Nanobody substitutions against a TetR family transcriptional regulator

The target was a TetR family transcriptional regulator from Bacillales: MPKIVDHEKQKQLVAEAAWRIIRRDGLERVSVRYVAEEAGLSPGSLRHYFNSQSELLEYSMSLVSDRVKNRALQHADDSLLTGITSLTEELLPLDDERRAEMEVWFAFTAKAMSDQILKPLSQQVYREMRGMFTIMIKSLIEYEIAKPDIDPELEAKRLHAMVDGLAIHGISQPEDFTSEQMRAIVLHHLQSLLKDGINIE

Starting nanobody, numbered sequentially rather than by an antibody scheme: QLQLVESGGGLVQAGGSLRLSCTASGSSNYMGWFRQGPGKEREFVAVIDVETGKTYYVDSVKGRFTISRDNAKNTLYLQMNSLKSEDTAVYYCAASEFMFIRWPYWGKGTRVTVSS

All structures and binding outcomes here were computed, and none was measured.

1. The sequence containing N29D+M99P+I101L+R102G was predicted to bind about as tightly as the starting design, which remained the template. Binder Leu101 added target Leu80 and Ile84 to the existing contacts with Ile135 and Met136. However, Pro99 lost target Lys69, Gly102 lost target Ser79, and both a salt bridge to target Asp77 and a backbone hydrogen bond to target Ala76 disappeared. Binder position 29 made no lasting contact either way. The gains and losses may have cancelled.

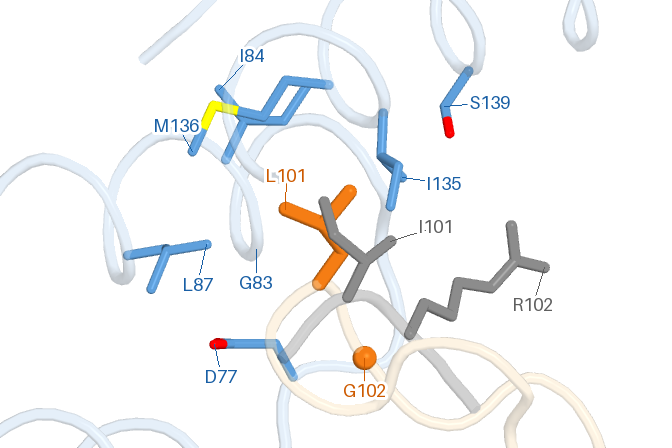
I101L and R102G near target Asp77, Ile84, Ile135 and Met136, with old side chains gray, new ones orange and target residues blue. Each close-up shows one of several predicted models, with close polar atoms joined by dashes; only those that persist from model to model count as bonds in the text.

2. Under the F98Y variant, the modelled interaction was favoured, making this the new template. Both rings lay against target Ile135. Elsewhere, binder Tyr56 lost target Asn70, and binder Lys54 came near the like-charged target Lys69, so the contacts did not explain the gain.

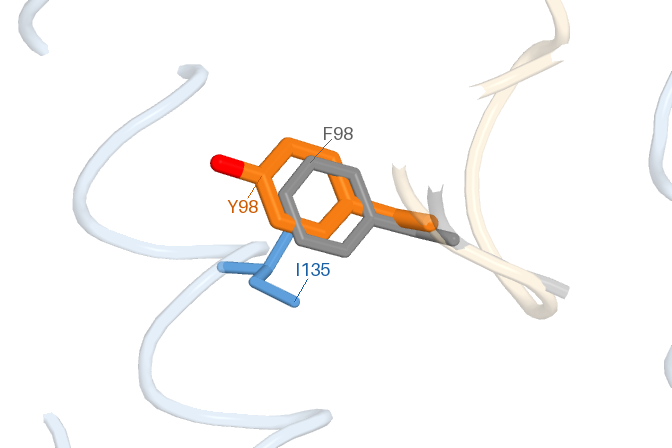
F98Y beside target Ile135.

3. Y98F+M99P+F100Y+I101V in the binder was expected to leave affinity roughly intact, and the template was retained. The restored Phe98 reached target Leu87 and Met132 as well as Ile135, while Tyr100 traded target Met132 for Leu73, which Pro99 also touched. The smaller Val101 moved from target Ile135 and Met136 to Gly83 and Ile84, and binder Arg42 lost its salt bridge to target Asp77. Hydrophobic contact seemed mostly to have been redistributed.

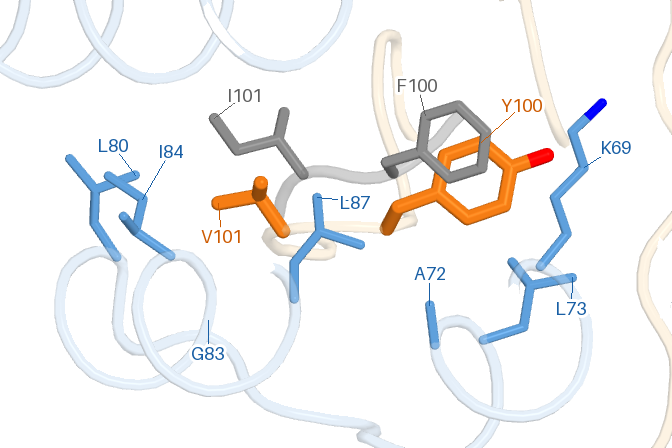
F100Y and I101V near target Lys69, Leu73, Gly83, Ile84 and Leu87.

4. The sequence containing Y98N was predicted to bind more tightly and became the template. Asn98 still touched target Ile135, so that contact needed no ring. Binder Arg42 gained packing against target Asp77, although binder Phe44 and Phe100 lost target Asn70 and Lys69, respectively. A compact polar side chain may have suited position 98 better than an aromatic one.

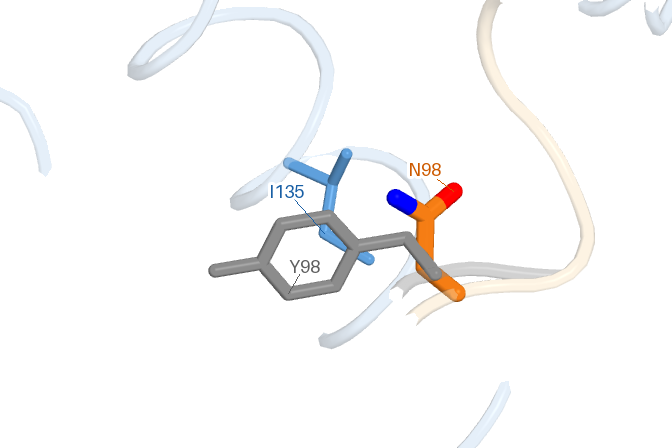
Y98N beside target Ile135.

5. Under the V47W+Y56E+F100Y+I101W variant, the computed interaction was strongly disfavoured, and the substitutions were dropped. Trp47 stayed on target Leu73, Trp101 spread across a hydrophobic patch including target Leu80, Ile84 and Leu87, and Tyr100 hydrogen bonded to target Glu128. But Glu56 lost the tyrosine's hold on target Lys69, Asn70 and Leu73, and binder Lys54 lost its salt bridge to target Asp66. Losses along that helix may have outweighed the added packing, though no single substitution could be blamed.

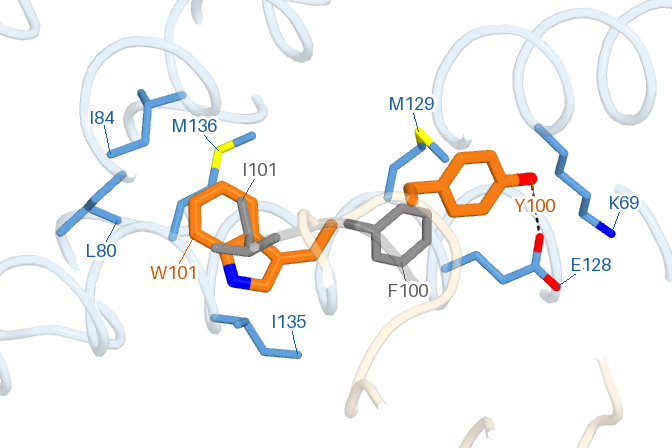
I101W and F100Y near target Leu80, Ile84, Glu128, Met129 and Ile135.

6. W103F in the binder was expected to lower affinity sharply, so the template kept Trp103. This CDR3 tryptophan rested on target Ala76, and their backbones shared a hydrogen bond. Phe103 preserved both interactions and also touched target Leu73. No lost contact explained the drop, but the smaller ring may have covered the helix less fully.

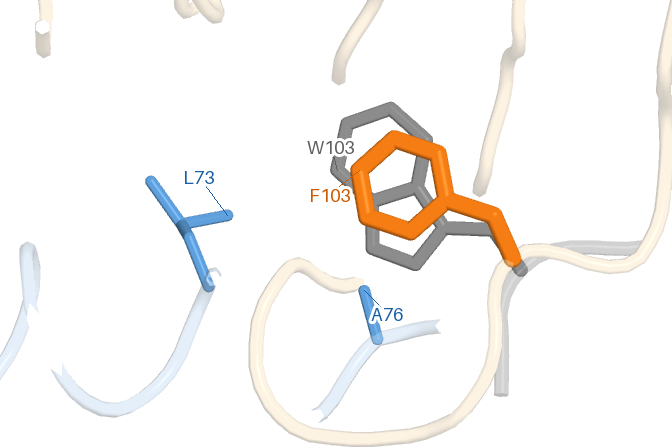
W103F beside target Leu73 and Ala76.

7. The sequence containing W103L was predicted to bind far more loosely and was discarded. The complex could not be modelled reliably, leaving the fate of the contacts with target Ala76 unknown. A branched aliphatic side chain was plausibly a poor replacement for the broad, flat indole.

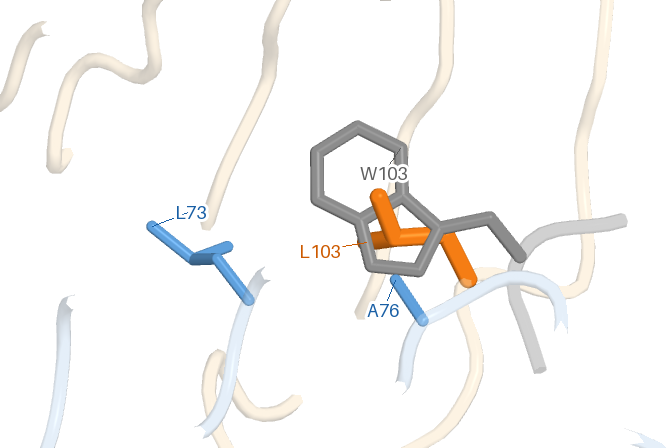
W103L with target Leu73 and Ala76.

8. Under the W103Y variant, the modelled interaction was heavily disfavoured, and the template stood. Tyr103 kept the packing and backbone bond with target Ala76, while binder Phe100 and Ile101 even gained contacts. Those changes did not account for the result. Together with phenylalanine and leucine, it suggested a need for tryptophan's particular size and shape.

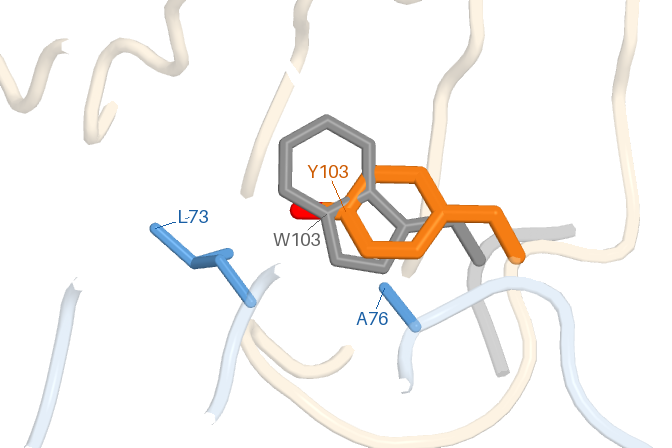
W103Y beside target Leu73 and Ala76.

9. N98G in the binder was expected to lower affinity and was not kept. Glycine only grazed target Ile135, and a new contact between binder Ile101 and target Met136 did not compensate. Position 98 apparently needed enough side chain to reach Ile135, and glycine may also have made the loop more flexible.

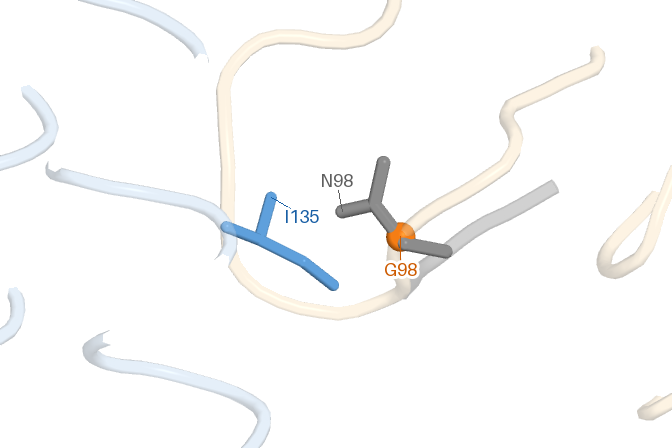
N98G beside target Ile135.

10. The sequence containing V47Y was computed to bind much more loosely, leaving the template unchanged. Val47, in the binder's framework, had sat against target Leu73, whereas the tyrosine variant gave no dependable bound structure. One inference was that the space suited a small side chain and could not take a phenol ring.

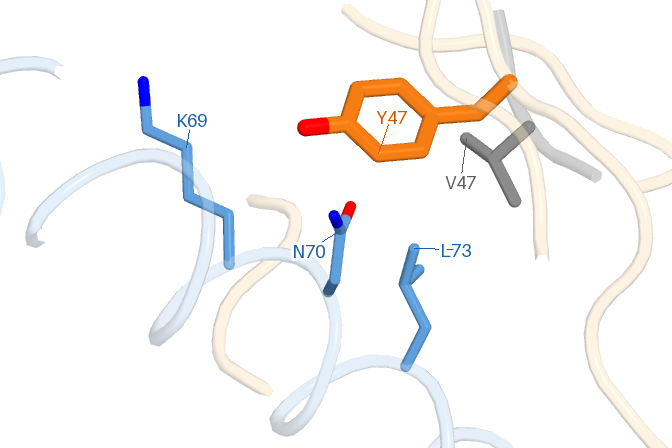
V47Y with target Lys69, Asn70 and Leu73.

11. Under the F100Y variant, the predicted interaction was favoured, and it became the template. The ring kept target Met132 and exchanged Leu87 for Ile135, while binder Arg102 gained a hydrogen bond to target Tyr143. The added hydroxyl may have encouraged a different seating of the loop. The same substitution had appeared in variants 3 and 5, a reminder that a group's outcome says little about each member.

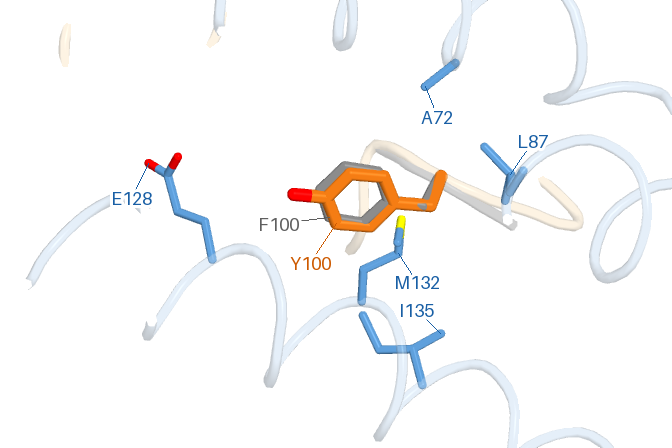
F100Y near target Leu87, Met132 and Ile135.

12. N98F+M99P+Y100F+R102G in the binder was expected to lower affinity greatly and was set aside. No reliable placement emerged to compare with the template's contacts on target Lys69, Leu73, Met132, Ile135 and Tyr143. The set reversed the earlier gains at binder positions 98 and 100, and proline and glycine could have altered the loop's shape, but these effects were inseparable.

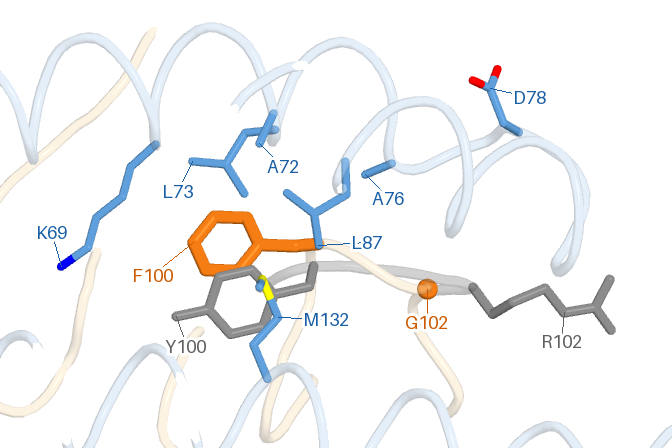
Y100F and R102G with target Ala72, Ala76, Leu87 and Met132.

13. The sequence containing S28T+N98F+I101F+R102P was modelled as binding far more loosely, so the template stayed. Phe101 only brushed target Ala76 and Leu87, where isoleucine had fitted against Ile84, Leu87 and Ile135. Pro102 lost arginine's hydrogen bonds to target Tyr143 and the Ala76 backbone, consistent with proline having no hydrogen bond donor. Phe98 still met target Ile135, and binder position 28 stayed out of steady contact. A poorly seated CDR3 was a plausible cause.

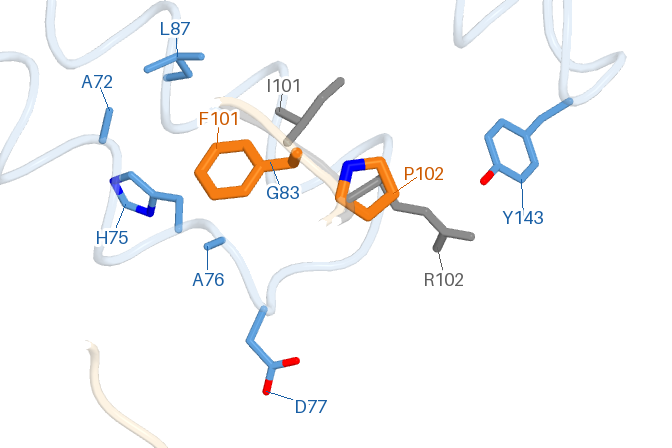
I101F and R102P near target Ala76, Leu87 and Tyr143.

14. Under the M99I+Y100M+I101S+R102V variant, the computed interaction was favoured, and all four substitutions entered the template. Ile99 kept target Lys69 and Leu73. Met100 retained target Met132 and gave up Ile135 for Lys69, Ala72, Glu128 and Met129, spanning two helices. Ser101 made only glancing contacts, and Val102 settled on target Gly83 without arginine's hydrogen bonds. Flexible methionine may have fitted between the helices well enough to offset those losses, but no variant isolated it.

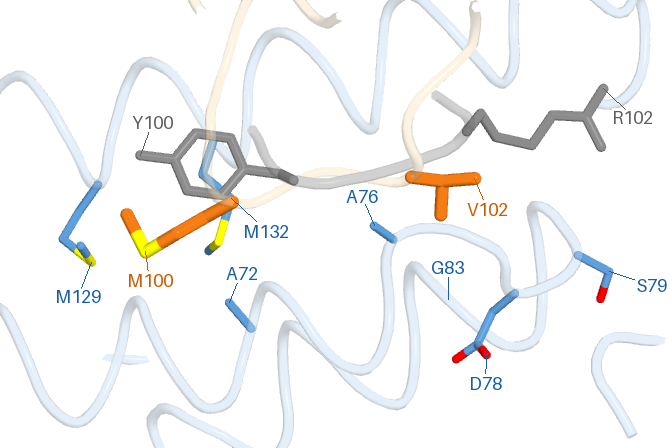
Y100M and R102V near target Ala72, Gly83, Met129 and Met132.

15. V47L in the binder was expected to lower affinity, and valine was retained. Both residues touched target Leu73, so the contacts offered no explanation. As with tyrosine, a side chain larger than valine may have crowded the site, though leucine's penalty was smaller.

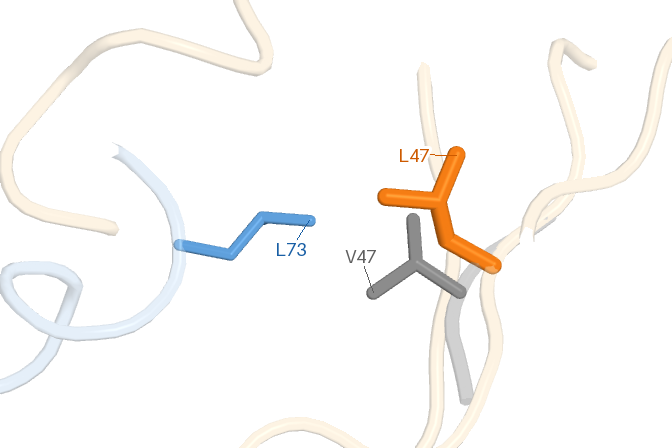
V47L beside target Leu73.

16. The sequence containing W103R was predicted to bind far more loosely and was rejected. Arg103 formed a salt bridge with target Glu142 and lay against Ser139 and Tyr143, but gave up target Leu73 and Ala76, including the backbone hydrogen bond. Binder Met100 also lost target Lys69. The new charge pair and extra contacts from binder Asn98 and Val102 apparently could not replace the tryptophan's fit.

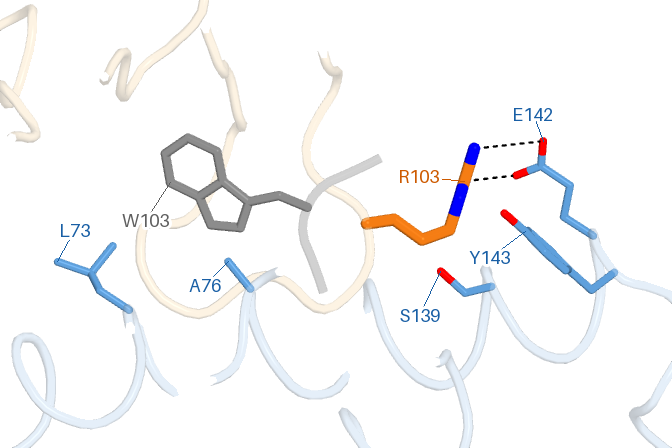
W103R with target Leu73, Ala76, Ser139, Glu142 and Tyr143.

The best design was variant 14, which carried F98N+M99I+F100M+I101S+R102V relative to the start. Its predicted binding was far better than the starting design's, and its interface was modelled with confidence.

Final sequence: QLQLVESGGGLVQAGGSLRLSCTASGSSNYMGWFRQGPGKEREFVAVIDVETGKTYYVDSVKGRFTISRDNAKNTLYLQMNSLKSEDTAVYYCAASENIMSVWPYWGKGTRVTVSS

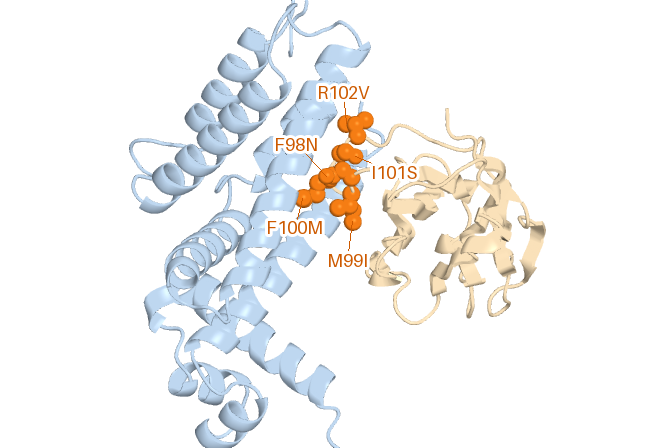
The whole final complex, with the target pale blue, the binder pale orange and side chains that differ from the start as orange spheres.

Overall, the predictions favoured a binder that held the target helix running from Asp66 to Ala76. The clearest preferences were tryptophan at binder position 103, on target Leu73 and Ala76, and a small valine at 47, on Leu73. Around them, the binder aromatics Phe34, Phe44, Tyr56 and Trp106 covered the same helix, flanked by salt bridges from binder Lys54 to target Asp66 and binder Arg42 to target Asp77. These supporting residues were never tested individually.

In CDR3, the predictions favoured a compact polar asparagine at 98, against target Ile135. They also favoured, as a set, an aliphatic residue at 99, a flexible hydrophobe at 100 reaching target Ala72 and Met132, and small residues at 101 and 102. They argued against replacing Trp103, enlarging Val47 or reducing position 98 to glycine. Glutamate at 56 and proline at 102 were suspect too, although each appeared only alongside other substitutions.